A histidine, set between an arginine and a lysine on a β-strand, marks this site on the DNA-binding protein HU from Ligilactobacillus salivarius. Around it lie basic side chains and a hydrophobic surface formed by strands and helices. The binder is an 86-residue minibinder with three helices and a short strand.

Target sequence: MVVETLNKADFVSKIAADNQITKKVAAEALEIVISGVKDVLAENKTLRLTGFATFETVYQEEHERKLGFTGETVTVPAGYRHKVKLAEKLKK

Starting binder: SSETEQAIEEGADDAAESIENIVNGDGDDDDDEPVVDVPGKNPDASVATLIAAILVLLNILKNGGKKKLKKKDLKKDIVKIAKSFQ

A model of the two together, with the target as the first chain:
Amino acid sequence: MVVETLNKADFVSKIAADNQITKKVAAEALEIVISGVKDVLAENKTLRLTGFATFETVYQEEHERKLGFTGETVTVPAGYRHKVKLAEKLKK
Amino acid sequence: SSETEQAIEEGADDAAESIENIVNGDGDDDDDEPVVDVPGKNPDASVATLIAAILVLLNILKNGGKKKLKKKDLKKDIVKIAKSFQ
Repeated sequence: MVVETLNKADFVSKIAADNQITKKVAAEALEIVISGVKDVLAENKTLRLTGFATFETVYQEEHERKLGFTGETVTVPAGYRHKVKLAEKLKK
Repeated sequence: SSETEQAIEEGADDAAESIENIVNGDGDDDDDEPVVDVPGKNPDASVATLIAAILVLLNILKNGGKKKLKKKDLKKDIVKIAKSFQ
């Protein structure tokens, strides 16, 4: 049976329980980390969190992309894109 | 903000497609890194969408990873989770 994916509130509750801290402390810690990630991406930089994930920023030139079943193409304008790659040990 | 929520919707579409390709594509990963890819114009939306995509992808991988997954369902989950981080 598929386990439902946690949203932010669920994740905060899990962090609080697992670490024996209040939900308020857990939420504040999570916000600080997420804010840090956002700031790195806003500067169009790469953030490598070894053992967890790499957040990359790449500049992508204008290109065409095929739409699903229709086969139609659209022009994607140039711009920065953000990517995330999970650490290999999380894929098991 | 409605602008951030719209950017989340757009990024979730891309993220859902990325996840669909990671999970439903050839299991041997032919030659490219399996990454989730989103537009970069709105950092609030980008970070929320990437975090949501990580959570969805990890859940899929824990549950076997070989299910048929529809992009529409993935996008719906990603949008819901990403908005919770706003």

All structures and outcomes here are computational predictions, and none has been measured at the bench.

At the start, the binder's strand pairs with the target's through backbone hydrogen bonds to His82 and Val84. Its second helix lies across the hydrophobic surface, and its third meets the target near the N-terminus. Each mutant is made from the running best and compared with it.

P43L and D77Q together appear beneficial to predicted binding. In the binder's second helix, Pro43 touches only the target's Ala42, whereas leucine also reaches Lys38 and His82. In the third helix, Gln77 donates or accepts a hydrogen bond at the target's Thr5, where aspartate had no lasting partner. Both mutations are kept.

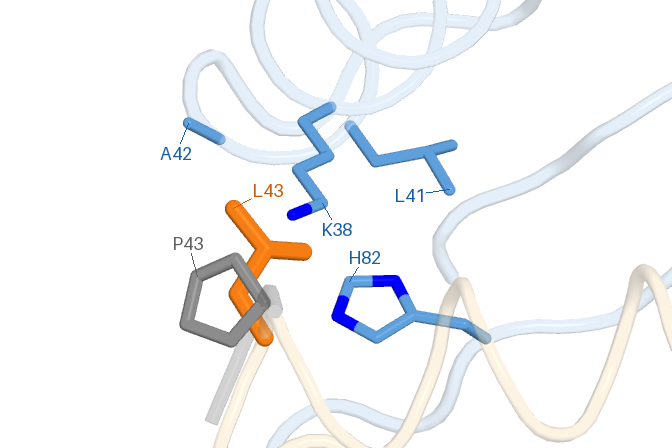
P43L beside the target's Lys38, Leu41, Ala42 and His82, with the old side chain gray, the new one orange and target residues blue. Here and below, any dashes link polar atoms that lie close in one sampled model; the discussion ignores those that don't recur across predictions.

With L43P in place, the target is predicted to be engaged worse than by the running best. The restored proline gives up the target's Lys38 and His82. Since the binder's Gln77 remains, this reversal shows that leucine contributes in its own right, probably through its longer nonpolar reach.

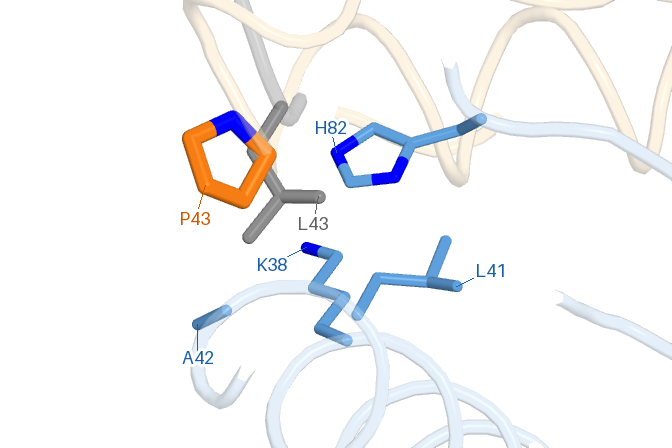
L43P with the target's Lys38, Leu41, Ala42 and His82.

D44Q and L58I make what is likely a poorer binder. Both sit in the second helix. Glutamine cannot keep the salt bridge from Asp44 to the target's Lys38, and isoleucine only grazes the target's Leu86, where leucine rested against both Leu86 and Leu90. Either loss could be responsible.

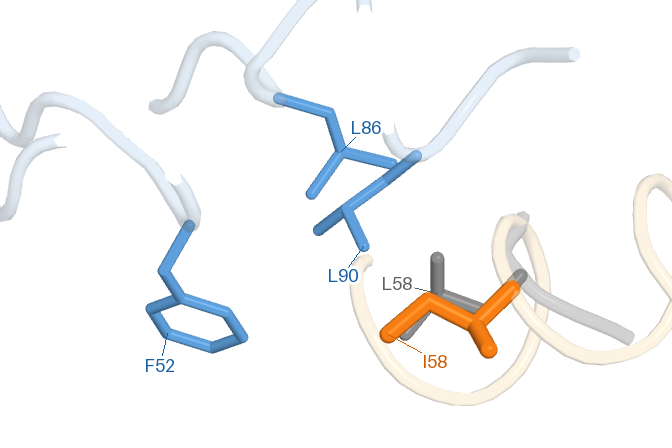
L58I with the target's Phe52, Leu86 and Leu90.

K71R appears inconsequential for predicted binding. Neither lysine nor arginine at this third-helix position holds a contact with the target, and the charge is unchanged. The lysine stays.

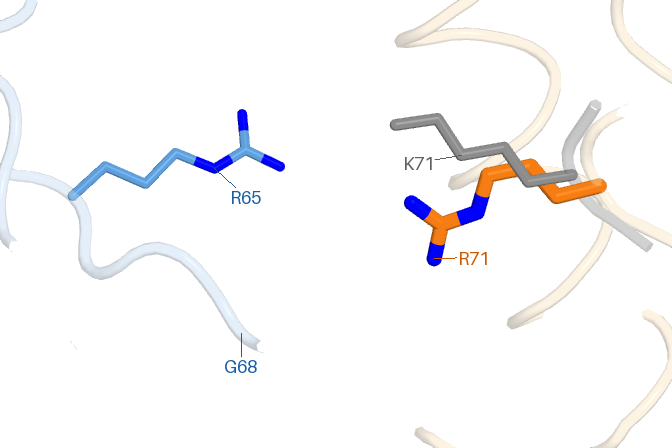
K71R with the target's Arg65 and Gly68.

With I54M and Q77L, modelled engagement is worse. In the binder's second helix, methionine keeps the target's Phe52, Phe55 and Leu86 but loses Val84. Leu77 cannot hydrogen bond to the target's Thr5, and the binder's Asn59 loses its bond to that threonine too. The hydrophobic and polar losses cannot be weighed separately.

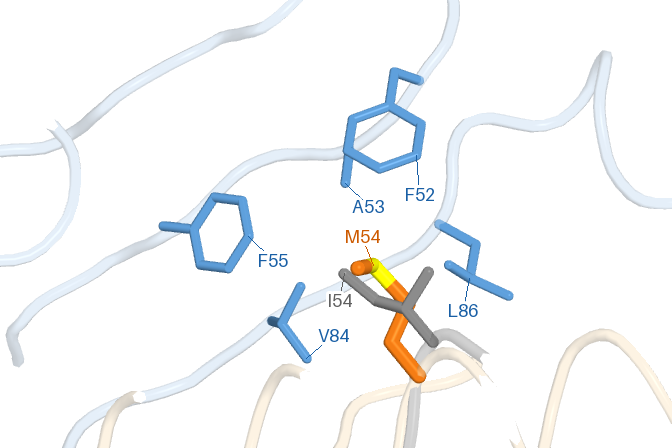
I54M with the target's Phe52, Phe55, Val84 and Leu86.

V35I likely gives a poorer binder than the running best. In the loop just before the binder's strand, valine leans against the target's Lys85, while isoleucine merely brushes Val84. The binder's Leu50 and Leu61 also lose the target's Phe55 and Lys91 respectively, suggesting that the added methyl group unsettles the fit without finding a surface of its own.

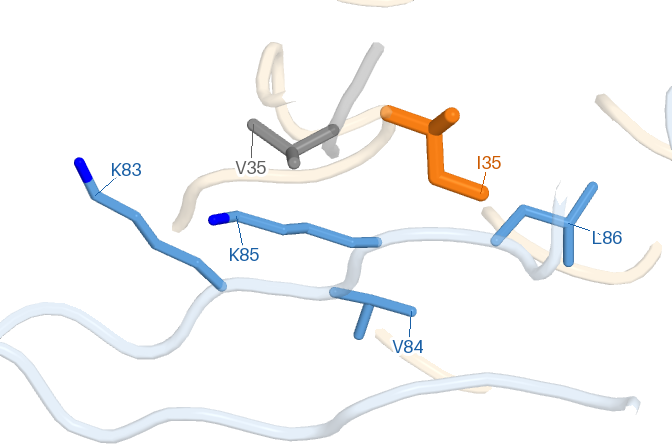
V35I with the target's Lys83, Val84, Lys85 and Leu86.

F85E appears severely detrimental to predicted binding. Phe85, at the end of the binder's third helix, lies against the target's Ile34 and Lys8. The glutamate cannot be placed reliably, so its contacts are unknown, but a charged group would be a poor substitute for a ring covering nonpolar surface.

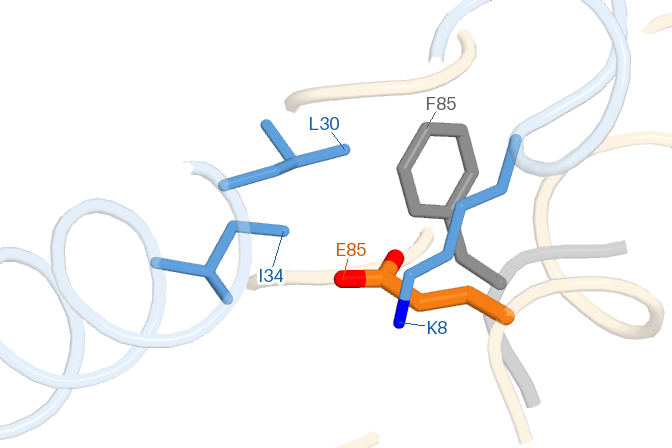
F85E with the target's Lys8, Leu30 and Ile34.

With S46H in place, the target is predicted to be engaged far worse. Ser46, in the binder's second helix, sits against the target's His82. The model gives no trustworthy arrangement for the replacement; my inference is that a second imidazole ring has too little room there.

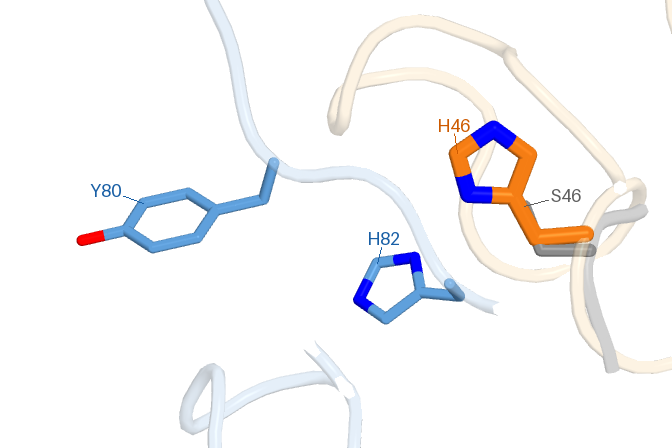
S46H with the target's Tyr80 and His82.

D14E with I51N is likely a far poorer binder. In the first helix, Asp14 forms salt bridges with the target's Arg65 and Arg81, and glutamate keeps only the latter. In the second, polar Asn51 largely withdraws from the target's Ile34, and neighboring Leu50 loses the target's Phe55 and Lys83. Either mutation may account for the drop.

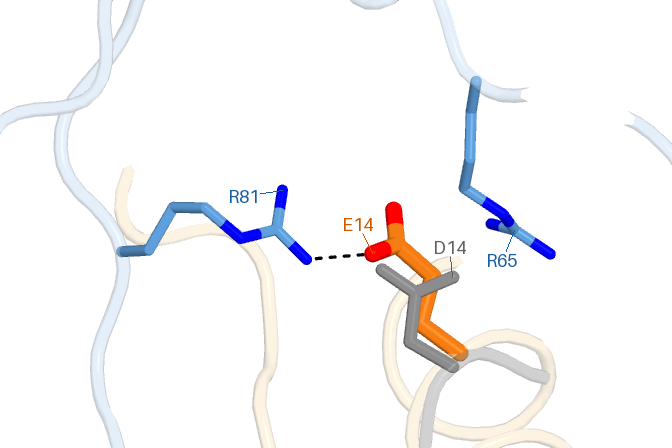
D14E with the target's Arg65 and Arg81.

V35W appears beneficial to predicted binding. Where the binder's valine met only the target's Lys85, tryptophan spreads across Thr54, Glu56, Lys83, Val84 and Lys85. A broad, flat indole can span adjacent strands and lie along the aliphatic stems of charged residues, which may explain why it succeeds where isoleucine did not. This mutant becomes the running best.

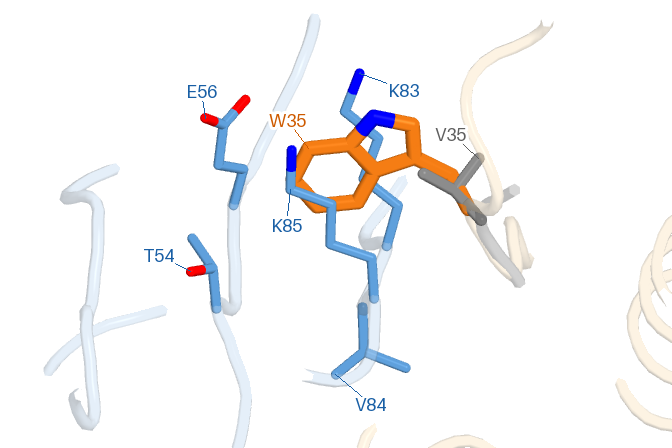
V35W with the target's Thr54, Glu56, Lys83, Val84 and Lys85.

With D37S and G40A, the target is predicted to be engaged better. On the binder's strand, Ser37 trades a salt bridge with the target's Arg81 for hydrogen bonds to it, including a backbone bond. Just beyond, Ala40 preserves glycine's backbone bond to the target's Tyr80 and nestles against Tyr80, Arg81 and His82. The binder's Ser46 also gains a hydrogen bond to His82. Both mutations carry forward, their individual shares unknown.

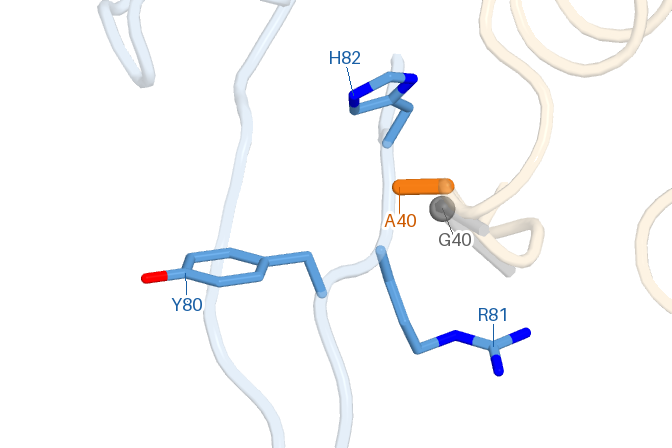
G40A with the target's Tyr80, Arg81 and His82.

V47A and N59H, both in the second helix, likely make a poorer binder. Alanine still touches the target's Lys38, though with less side chain to offer. Histidine exchanges asparagine's hydrogen bonds to the target's Thr5 and Val3 backbone for contact with Val3 and a bond to the Glu4 backbone. The binder's Gln77 also lets go of Thr5.

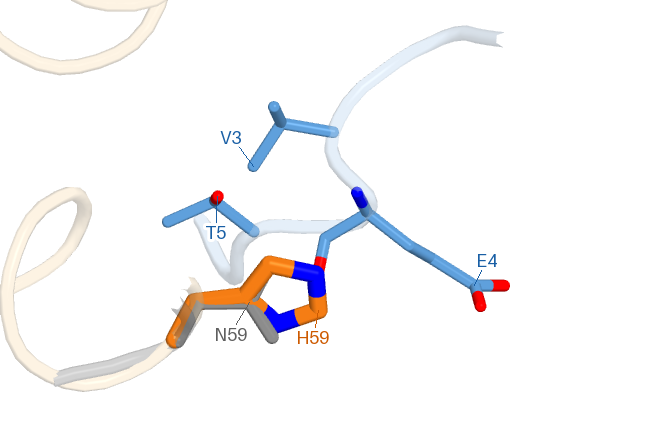
N59H with the target's Val3, Glu4 and Thr5.

N59H paired with I81T appears inconsequential for predicted binding. The binder's His59 again forgoes asparagine's hydrogen bonds, this time resting against the target's Val3 and Leu6. In the third helix, Thr81 leaves the target's Thr5 and Asn7 and hydrogen bonds to the Leu6 backbone. The new contacts may offset the old, so histidine alone cannot be blamed for the previous result. Neither mutation is kept.

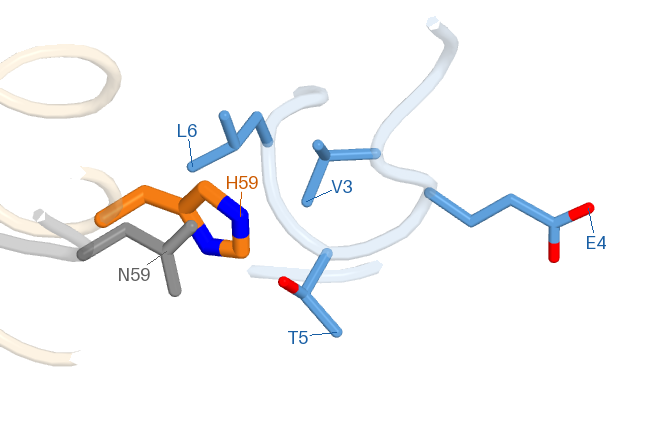
N59H with the target's Val3, Glu4, Thr5 and Leu6.

With L50V and F85I, modelled engagement is far worse. In the middle of the binder's second helix, the shorter Val50 keeps the target's Phe55, His82 and Val84 but loses Lys83. The binder's Ile85 retains the target's Ile34 alone, where phenylalanine also covered Lys8 and Leu30. Both mutations shrink hydrophobic side chains, plausibly leaving the interface underfilled.

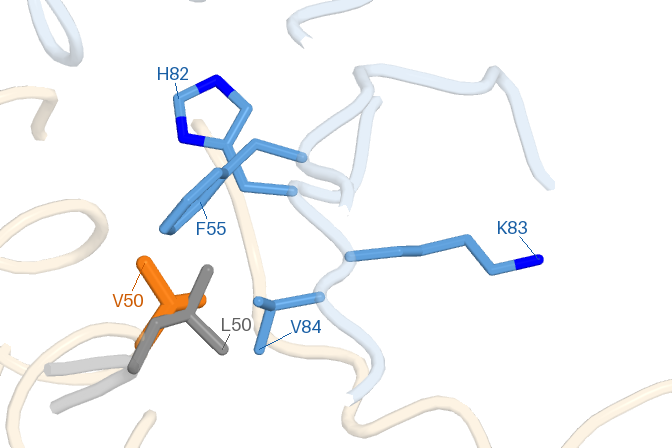
L50V with the target's Phe55, His82, Lys83 and Val84.

D31E with P34D is likely on par with the running best as a binder. Both lie in the loop before the strand, where position 31 stays free of the target. Asp34 keeps proline's contact with the target's Lys85 and adds a salt bridge to Lys91, but also approaches Glu88. Attraction and repulsion may cancel, and the pair is left behind.

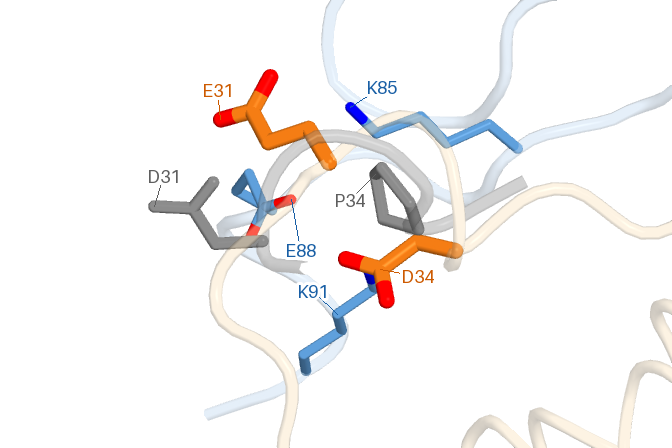
P34D and D31E with the target's Lys85, Glu88 and Lys91.

I81L appears detrimental to predicted binding. Leucine touches the target's Thr5 and Asn7 just as isoleucine does, so its own contacts do not explain the result. Nearby, however, the binder's Val56 and Gln77 lose the target's Thr5, and Asn59 loses its bond to the Val3 backbone. Shifting the side-chain branch point may disturb how this segment is held.

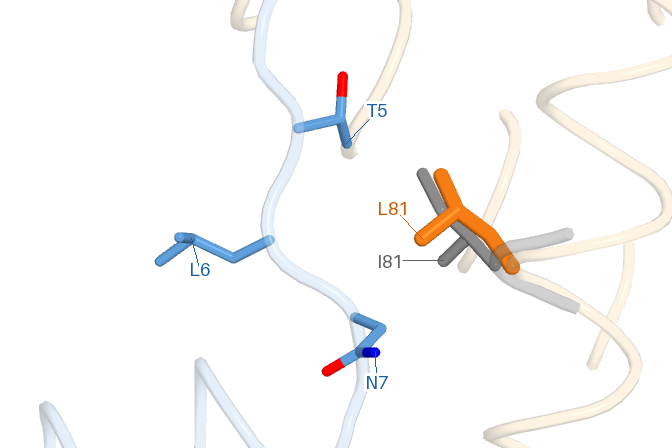
I81L with the target's Thr5, Leu6 and Asn7.

With L50E and F85V, the target is predicted to be engaged far worse. The binder's Glu50 hydrogen bonds to the backbone of the target's Lys83 and Val84, but brings a charge up against Phe55, where shedding water is probably costly. The binder's Val85 keeps the target's Lys8 and abandons Leu30 and Ile34. Either change could dominate.

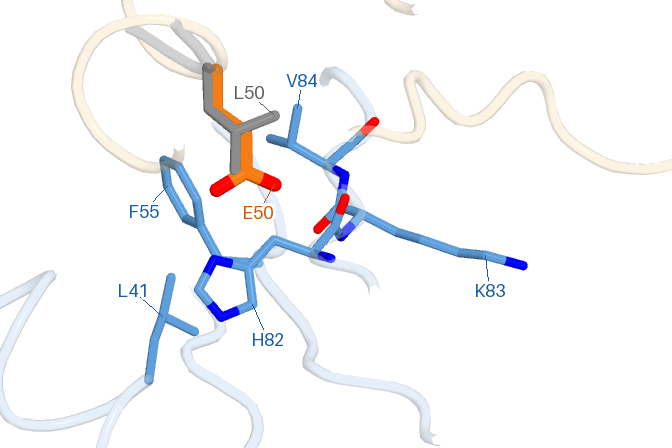
L50E with the target's Leu41, Phe55, His82, Lys83 and Val84.

L55F likely leaves binding on par with the running best. This second-helix leucine only skims the target's Thr5 and Leu6, whereas phenylalanine settles against Leu6 and Phe11. Meanwhile the binder's Val56 loses the target's Thr5, and Asn59 its bond to the Val3 backbone, perhaps cancelling the gain. Leucine is retained.

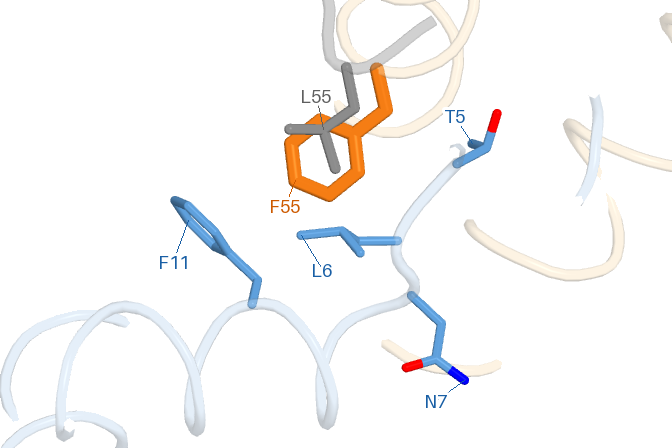
L55F with the target's Thr5, Leu6, Asn7 and Phe11.

E17L and F85V together appear severely detrimental to predicted binding. In the binder's first helix, Leu17 replaces a salt bridge to the target's Arg65 with nonpolar contact to Arg65 and Leu67. The binder's Val85 scarcely reaches the target's Lys8 and Ile34. The effects are not separable, but every mutant lacking Phe85 fares far worse, making the lost ring the leading suspect.

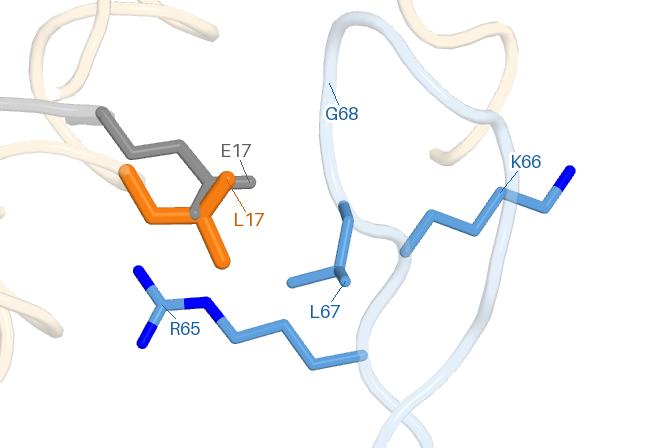
E17L with the target's Arg65, Lys66, Leu67 and Gly68.

The best design overall carries V35W, D37S, G40A, P43L and D77Q. It is predicted to bind far better than the start, and its interface is modelled with confidence.

Final binder: SSETEQAIEEGADDAAESIENIVNGDGDDDDDEPWVSVPAKNLDASVATLIAAILVLLNILKNGGKKKLKKKDLKKQIVKIAKSFQ

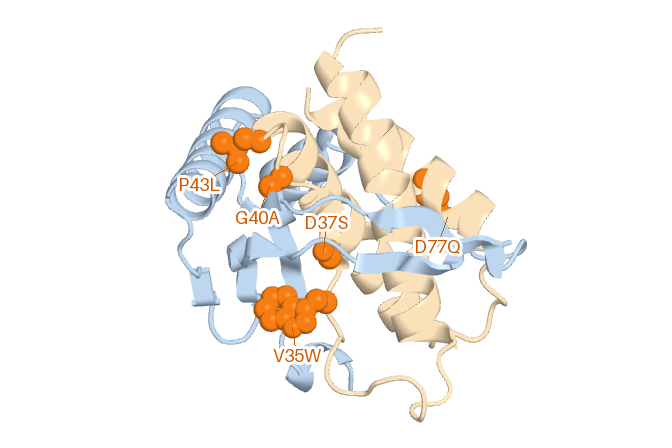
The final complex, with the target pale blue, the binder pale orange and side chains that differ from the start as orange spheres.

For this target, the predictions favor backbone pairing along its Tyr80 to Val84 strand, with a broad aromatic at binder position 35 and the small Ser37 and Ala40 as a pair. Beside the target's His82, they favor a small residue at binder position 46 and leucine over proline at 43. The binder's Leu50, Ile51, Ile54 and Leu58 cover the hydrophobic surface, and acids at 14, 17 and 44 meet the target's Arg81, Arg65 and Lys38, though these residues were changed only in pairs. In the binder's third helix, the predictions favor Phe85 against the target's Lys8, Leu30 and Ile34, and isoleucine over leucine at 81. The binder's Asn59 and Gln77 suit the target's Thr5, although another arrangement there does about as well. The changes to avoid are replacing the ring at 85, crowding 46, using isoleucine at 35, and probably shrinking the second helix's hydrophobic face or making it polar.